Researcher: The target is a PadR family transcriptional regulator from the Terrabacteria group, possibly just one domain of it, and the binder is an antibody Fv.

Target: MQAQMKRGLLDVCVLAALAHGDSYGYQIIKDVPQTLALSESTLYPILRRLSKQGALREYSKEHNGRLRKYYSLTDEGRQQLQSFAADADQIEDVLNYVREGARR

Starting Fv: VH: QVQLVQSGAEVKKPGSSVKVSCKASGYNIAEEHTHWVRQAPGQGLEWIGYIRLLFRKREYNQNFKDKATITADESTNTAYMELSSLRSEDTAFYFCARGPEAFDYWGQGTTVTVSS VL: DIQLTQSPSSLSASVGDRVTMSCKSSQSLLLIYEGENILAWYQQKPGKAPKLLIYWANVLESGVPSRFSGSGSGTDFTLTISSLQPEDIATYYCHQSYTPVTFGGGTKLEIK

A model of the two together, with the target as the first chain:
Amino acid sequence: MQAQMKRGLLDVCVLAALAHGDSYGYQIIKDVPQTLALSESTLYPILRRLSKQGALREYSKEHNGRLRKYYSLTDEGRQQLQSFAADADQIEDVLNYVREGARR
Amino acid sequence: QVQLVQSGAEVKKPGSSVKVSCKASGYNIAEEHTHWVRQAPGQGLEWIGYIRLLFRKREYNQNFKDKATITADESTNTAYMELSSLRSEDTAFYFCARGPEAFDYWGQGTTVTVSS
Amino acid sequence: DIQLTQSPSSLSASVGDRVTMSCKSSQSLLLIYEGENILAWYQQKPGKAPKLLIYWANVLESGVPSRFSGSGSGTDFTLTISSLQPEDIATYYCHQSYTPVTFGGGTKLEIK
């Protein structure tokens, strides 16, 4: 998969992993589709970028004397996810067109 | 209080299938990772796979991709594991467990015996 | 796939002894950005499900006696029982949770 396309898909997949409630880095890695091969080194730059954009907020939560970073989806982040999802039928049509071309 | 209760022991013939259930109490099974682990008699622990129902995500150990099917039903708060084309080497204890990074709660285990 | 090698495979000790056992990983288990190792230790008695003792390599699970402790980072990990008790007869497994999940081969602990 081309790096630019993968990067755009990963951003929305990370937002989607937060759509059902707050999560943390390791759980986000487990929850994103395995075909995208999300790793820590890929995830944390995405989290930083999305936080800087205001799409998510980070906070710390104590667990047995240790702090773990959690992430929550902001209203801006939810709008970004919903905007991408609203184009899903158009994206699917483009993919079908490409697949038919490759069969020829 | 968190608890996982599995279905009872099964005796099966080679070539048949079995479906083991794992009913969760004290939490919503859709919101957690549910793993399946087997232990052949006198042997160690072997990971089969997991389900994360909220994201419609399943992962399998490559050795079990054609053997096991993991599902879950949120309305009954129950996870399932079906084993197909049973062979004698599938005789084992089968456990469900809650993750994602450490398995803090385990079911009591289900013995599956495959014999002629 | 990450292999976990436990040693010794079996161990015999007396009540009151300090007991240690090893788990070695073929790859680092350190989550560099989170700063935690995704390694857990379990106790299993015959006919029973495993019981979580230690997670993140060194954090004691609630309700587990304080004589149990875990140490190590990266690839080398140790479970310690500071003063062995009769009820500690069991097999001990280490576990890592990267996909695919793997377990060590176990250390069987017996009382002399």

Where is the site?

Modeller: It spans helical residues, including Tyr26, Gln27, Lys30, Asp31, Glu40 and Tyr44, the strand residues His63, Arg66 and Arg68, and nearby loops. Antibody residues are tagged VH or VL and numbered sequentially along each chain; untagged residues are the target's. All structures and binding effects here are model predictions, so experiments might show something different.

Researcher: Each step is compared with the baseline, the best design so far. Where does isoleucine in place of VL Glu36 land?

Modeller: Above the baseline in predicted binding, so it carries forward. In CDR-L1, the glutamate packs against Arg66 and forms a salt bridge with it. Isoleucine keeps only the packing, while the VL Gly35 backbone gains a hydrogen bond to Arg66. VL Glu34 and VL Asn58 lose hydrogen bonds, so the contacts don't fully explain the gain, but that salt bridge appears dispensable.

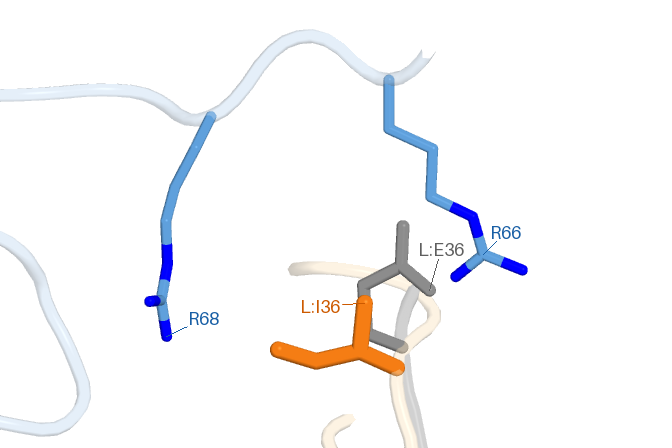
Isoleucine in place of VL Glu36 near Arg66 and Arg68, with the old side chain gray, the new one orange and target residues blue. In every panel, a dashed line is a polar contact in that particular model; the text follows the consensus of the predictions, so the two can differ.

Researcher: Is aspartate in place of VH His33 bad news for binding?

Modeller: Yes, predicted binding suffers. This CDR-H1 histidine packs against Gln27 and hydrogen-bonds to Asp31. Aspartate trades both for a salt bridge with Lys30, and VL contacts with Arg66 and Lys30 slip away. A negative charge so near Asp31 may cost more than the bridge returns.

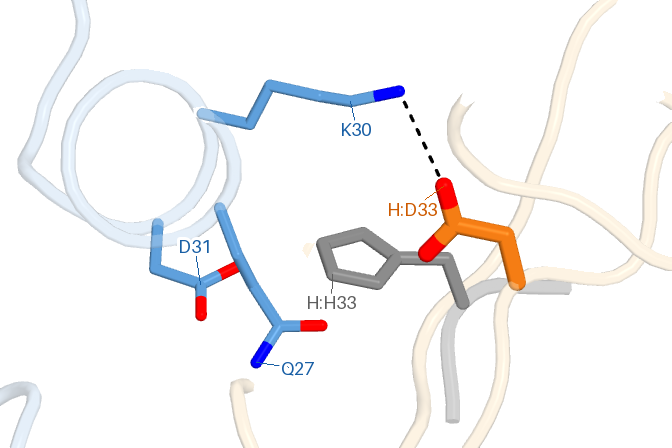
Aspartate in place of VH His33, with Gln27, Lys30 and Asp31.

Researcher: Could proline in place of VL Tyr33 weaken the interaction?

Modeller: Yes, it is expected to. The tyrosine, in CDR-L1, lies against Glu40 and Tyr44, and its backbone hydrogen-bonds to Glu40. Proline keeps only the Tyr44 contact. It has no backbone NH to donate and restricts the loop's shape, which plausibly explains the loss.

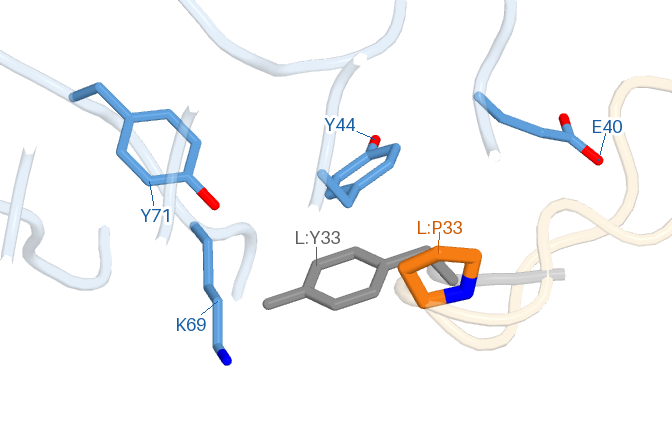
Proline in place of VL Tyr33, with Glu40 and Tyr44.

Researcher: Is lysine in place of VL Ile32 worth pursuing?

Modeller: Not for binding, which is predicted to stay about the same. Both residues reach Glu40 through a backbone hydrogen bond, and the added positive charge finds no salt bridge. The baseline keeps isoleucine.

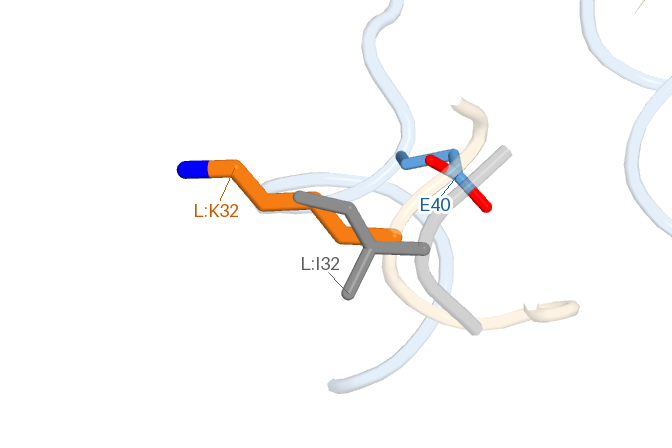
Lysine in place of VL Ile32, with Glu40.

Researcher: Good or bad for binding: arginine in place of VL Glu34?

Modeller: Very bad, by the prediction. This CDR-L1 glutamate forms a salt bridge with Arg68. Reversing its charge would put two arginines together, a likely source of repulsion. The variant has no reliably modelled binding arrangement, so its contacts can't be described.

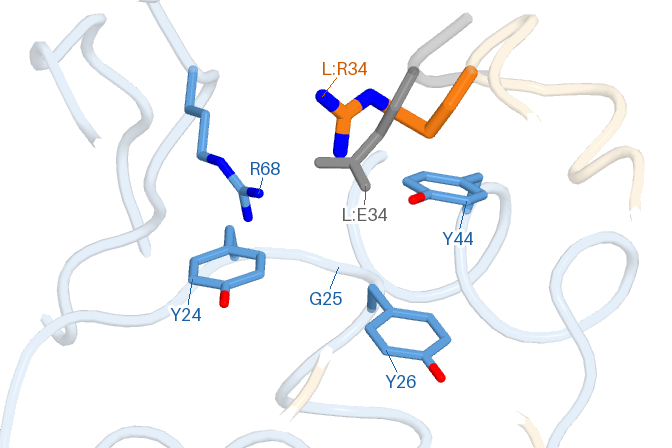
Arginine in place of VL Glu34, with Tyr26, Tyr44 and Arg68.

Researcher: Where does glycine in place of VL Ile38 land?

Modeller: Below the baseline in predicted binding. The CDR-L1 isoleucine rests against Tyr26, whereas glycine makes no lasting contact. VL Tyr98 also stops packing against that ring, and VL Ile36 leaves Arg66. VL Glu34 gains hydrogen bonds, but they apparently can't make up for the missing nonpolar contact.

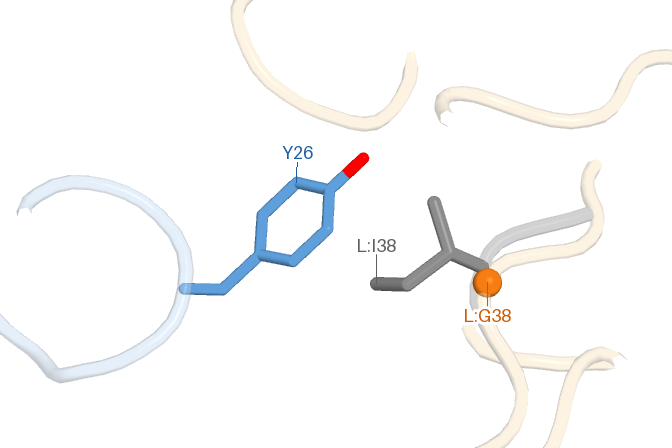
Glycine in place of VL Ile38, with Tyr26.

Researcher: Take three together: tyrosine in place of VH Arg52, leucine in place of VL Tyr33 and aspartate in place of VL Ile36. Is that bad news?

Modeller: Yes, predicted binding suffers badly. In the baseline, the CDR-H2 arginine forms a salt bridge with Asp31, VL Tyr33 meets Glu40 and Tyr44, and VL Ile36 touches Arg66. The variant's placement on the target is too uncertain to read, and this step alone can't apportion the blame.

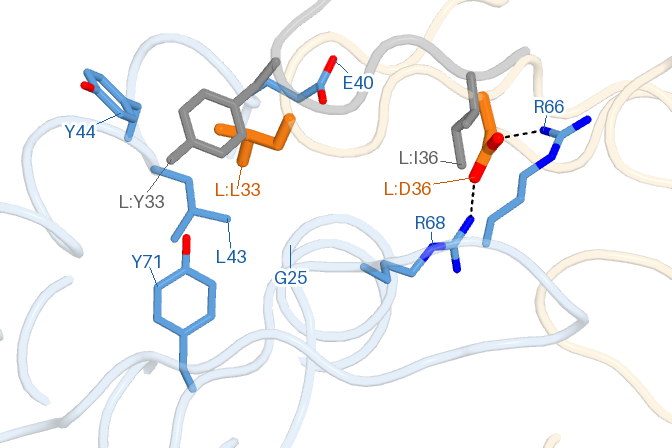
Leucine in place of VL Tyr33 and aspartate in place of VL Ile36, with Glu40, Tyr44, Arg66 and Arg68.

Researcher: Could leucine in place of VH Pro100 weaken the interaction?

Modeller: Unlikely; it is predicted to strengthen it, and it joins the baseline. Proline, in CDR-H3, touches only Lys30, while leucine reaches Tyr24, Tyr26, Gln27 and Lys30. Its branched, nonpolar side chain seems to fit among the rings and the carbon stretches of those residues. That apparently outweighs the packing lost between VH His33 and Gln27 and between VL Trp56 and Arg68.

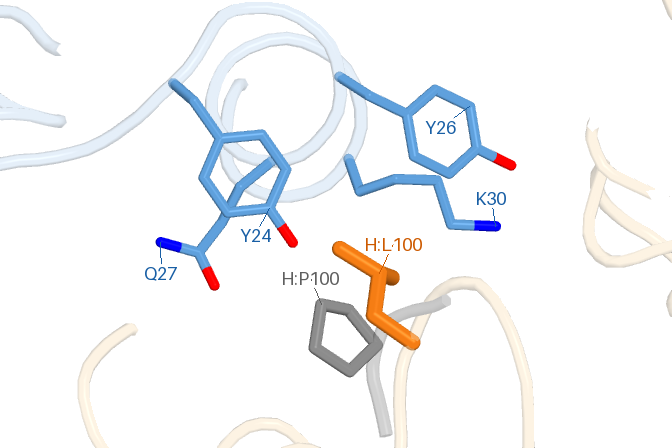
Leucine in place of VH Pro100, with Tyr24, Tyr26, Gln27 and Lys30.

Researcher: Is phenylalanine in place of VH Glu59 worth pursuing?

Modeller: Not for binding; the prediction hardly moves, so glutamate stays. Either side chain at this CDR-H2 position lies against Gln34, though with phenylalanine VH Lys57 stops packing against Asp31. The position seems tolerant of quite different chemistry.

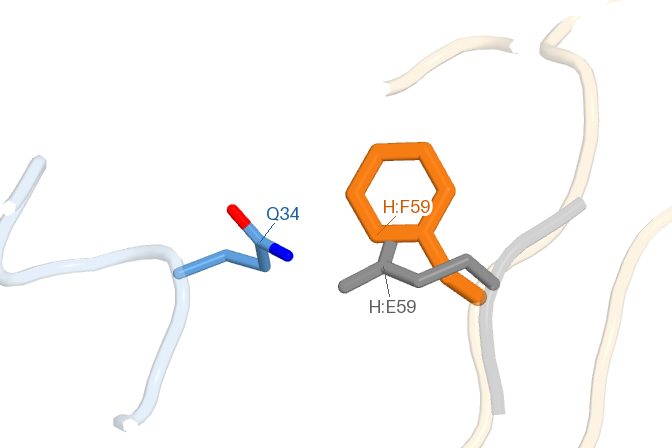
Phenylalanine in place of VH Glu59, with Gln34.

Researcher: Good or bad: lysine in place of VH Arg52?

Modeller: Neither, as predicted binding is similar, and arginine stays. Lysine preserves both the packing and the salt bridge with Asp31, although VH His33 loses its hydrogen bond there. Either positive side chain appears to serve.

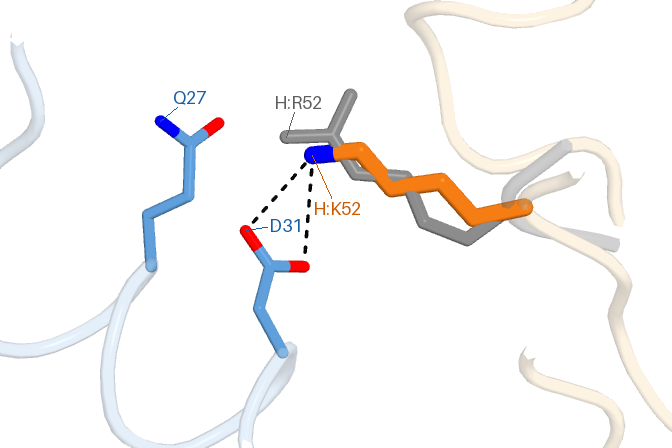
Lysine in place of VH Arg52, with Gln27 and Asp31.

Researcher: Where does tyrosine in place of VH Leu100 land?

Modeller: Below the baseline in computed binding. Tyrosine keeps Gln27 and Lys30 and adds packing and a hydrogen bond with Asp31, but it gives up Tyr24 and Tyr26. I infer that nestling against those rings is worth more here than an extra polar contact.

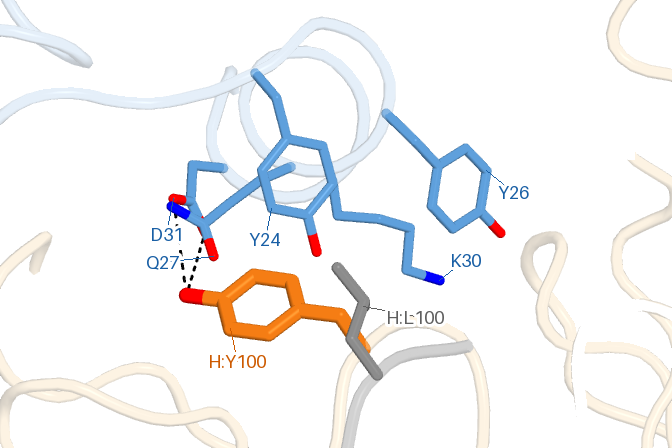
Tyrosine in place of VH Leu100, with Tyr24, Tyr26, Gln27, Lys30 and Asp31.

Researcher: Is asparagine in place of VL Ile32 bad news?

Modeller: No, the prediction is neutral, and isoleucine stays. The backbone hydrogen bond to Glu40 persists, as it does with lysine. Nonpolar, charged and polar side chains all fare alike, suggesting that the main chain does the work.

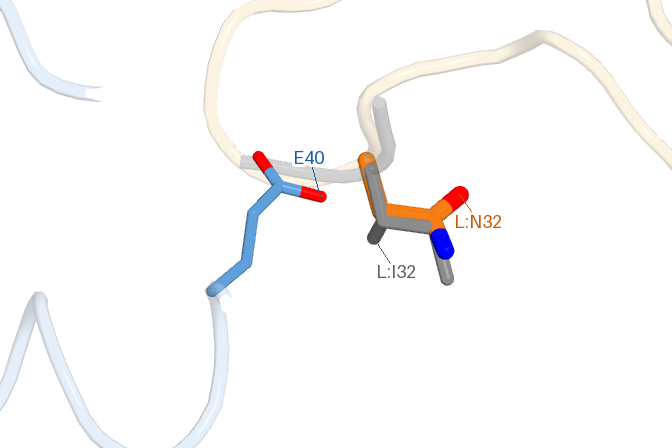
Asparagine in place of VL Ile32, with Glu40.

Researcher: Could tyrosine in place of VH Arg52, on its own, weaken the interaction?

Modeller: Yes, the predicted loss is large. Tyrosine still touches Asp31 but can't form the salt bridge, and VH His33 loses its hydrogen bond to Asp31. Lysine loses that same hydrogen bond without penalty, which points to the missing positive charge. This replacement may also account for much of the earlier triple variant's decline.

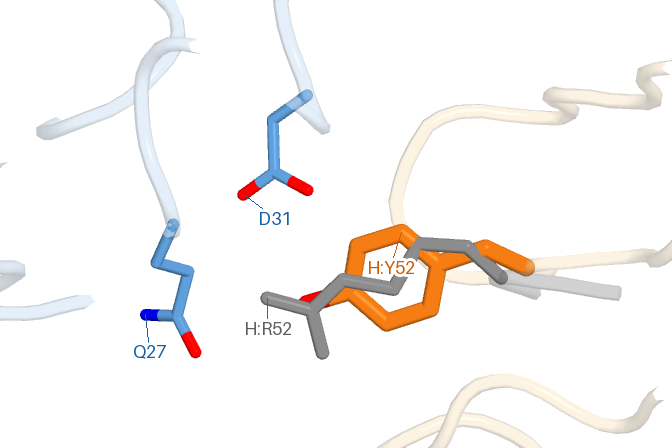
Tyrosine in place of VH Arg52, with Gln27 and Asp31.

Researcher: Is it worth combining tyrosine in place of VH His33, lysine in place of VH Arg52 and aspartate in place of VH Glu101?

Modeller: Yes, predicted binding improves, and all three enter the baseline. Histidine offers a hydrogen bond to Asp31; tyrosine keeps it, packs against Lys30 and bonds to the backbone of both residues. Lysine retains the Asp31 salt bridge. In CDR-H3, the shorter aspartate keeps the salt bridge with Arg68 and swaps packing against Tyr26 for packing and a hydrogen bond with Tyr24. VL Glu34 gains a bond to the Tyr26 backbone, though it sits near the like-charged Glu40. Lysine alone is neutral, but the other replacements aren't isolated, so the credit belongs to the set.

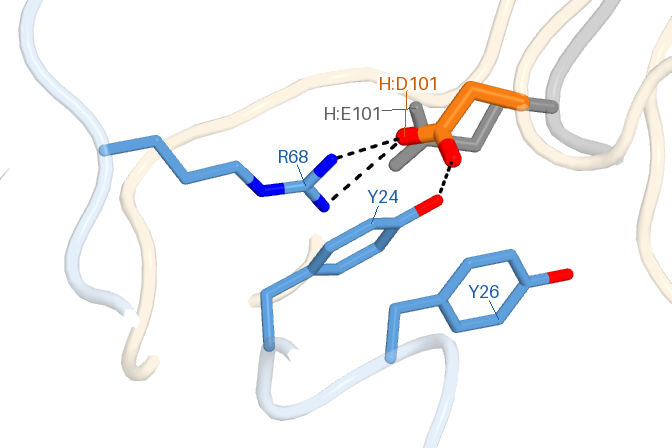
Aspartate in place of VH Glu101, with Tyr24, Tyr26 and Arg68.

Researcher: Good or bad: valine in place of VH Lys52, asparagine in place of VL Tyr55 and phenylalanine in place of VL Leu60?

Modeller: Bad, with a large predicted drop. Valine loses the Asp31 salt bridge and has no stable partner. The framework tyrosine only grazes His63 and Asn64, and asparagine grazes just Asn64. In CDR-L2, phenylalanine loses leucine's backbone hydrogen bond to Asn64. Another uncharged residue at VH position 52 makes the lost bridge a likely contributor, but the effects can't be separated.

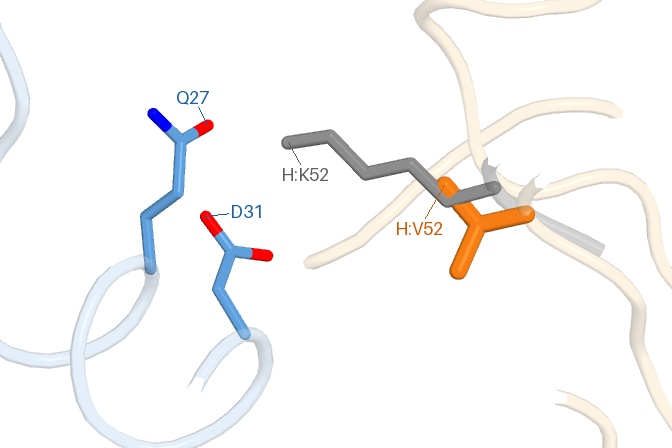
Valine in place of VH Lys52, with Gln27 and Asp31.

Researcher: Where does valine in place of VH Phe55 land?

Modeller: On par in predicted binding, so phenylalanine stays. Its CDR-H2 ring covers Ala17, His20 and Asp31, while valine reaches only Asp31. Either the extra coverage adds little, or a new hydrogen bond from VL Ser62 to Asn64 offsets its loss.

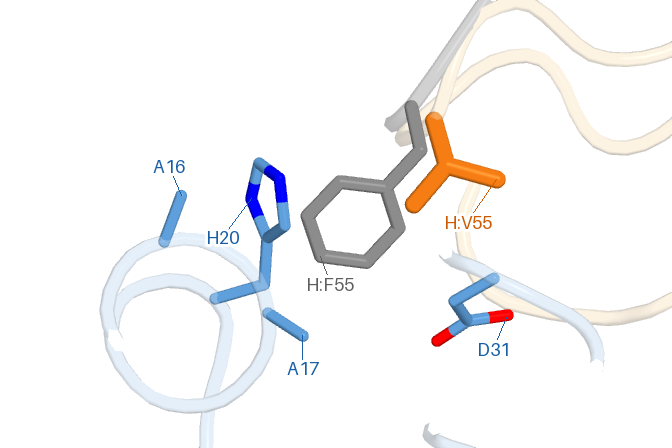
Valine in place of VH Phe55, with Ala17, His20 and Asp31.

Researcher: Which design comes out best overall?

Modeller: The one carrying VL Ile36 with VH Tyr33, VH Lys52, VH Leu100 and VH Asp101. Its predicted binding is far better than the starting design's, and its interface is modelled with confidence.

Final Fv: VH: QVQLVQSGAEVKKPGSSVKVSCKASGYNIAEEYTHWVRQAPGQGLEWIGYIKLLFRKREYNQNFKDKATITADESTNTAYMELSSLRSEDTAFYFCARGLDAFDYWGQGTTVTVSS VL: DIQLTQSPSSLSASVGDRVTMSCKSSQSLLLIYEGINILAWYQQKPGKAPKLLIYWANVLESGVPSRFSGSGSGTDFTLTISSLQPEDIATYYCHQSYTPVTFGGGTKLEIK

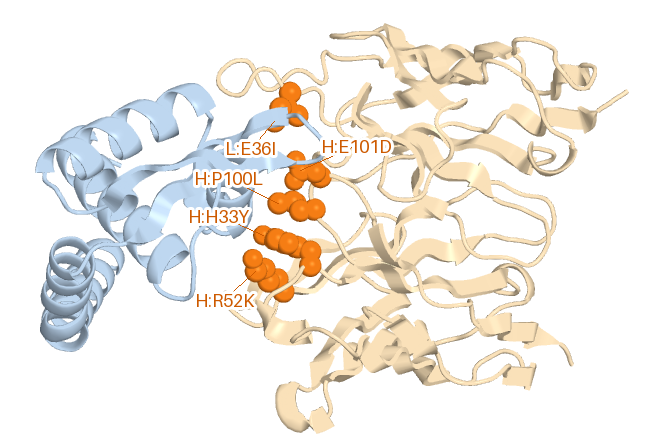
The whole final complex, with the target pale blue, the binder pale orange and side chains that differ from the start as orange spheres.

Researcher: So what does this target want from a binder?

Modeller: The predictions favor complementary charges at two places: arginine or lysine at VH position 52 facing Asp31, and glutamate at VL position 34 facing Arg68. An acid at VH position 101 also pairs with Arg68, though that charge is never removed to test it.

They favor nonpolar packing around Tyr26, from VH Leu100 and VL Ile38, and isoleucine over glutamate at VL position 36, beside the target's arginines. VL Tyr33 supplies packing and a backbone bond at Glu40, while VH Tyr33 suits Lys30 and Asp31 as part of its combination. VL position 32 and VH positions 55 and 59 tolerate the replacements tried.

They disfavor, above all, an uncharged VH residue 52 or arginine at VL position 34. Also avoid aspartate at VH position 33, proline at VL position 33, glycine at VL position 38, and trading VH Leu100 for the bulkier tyrosine.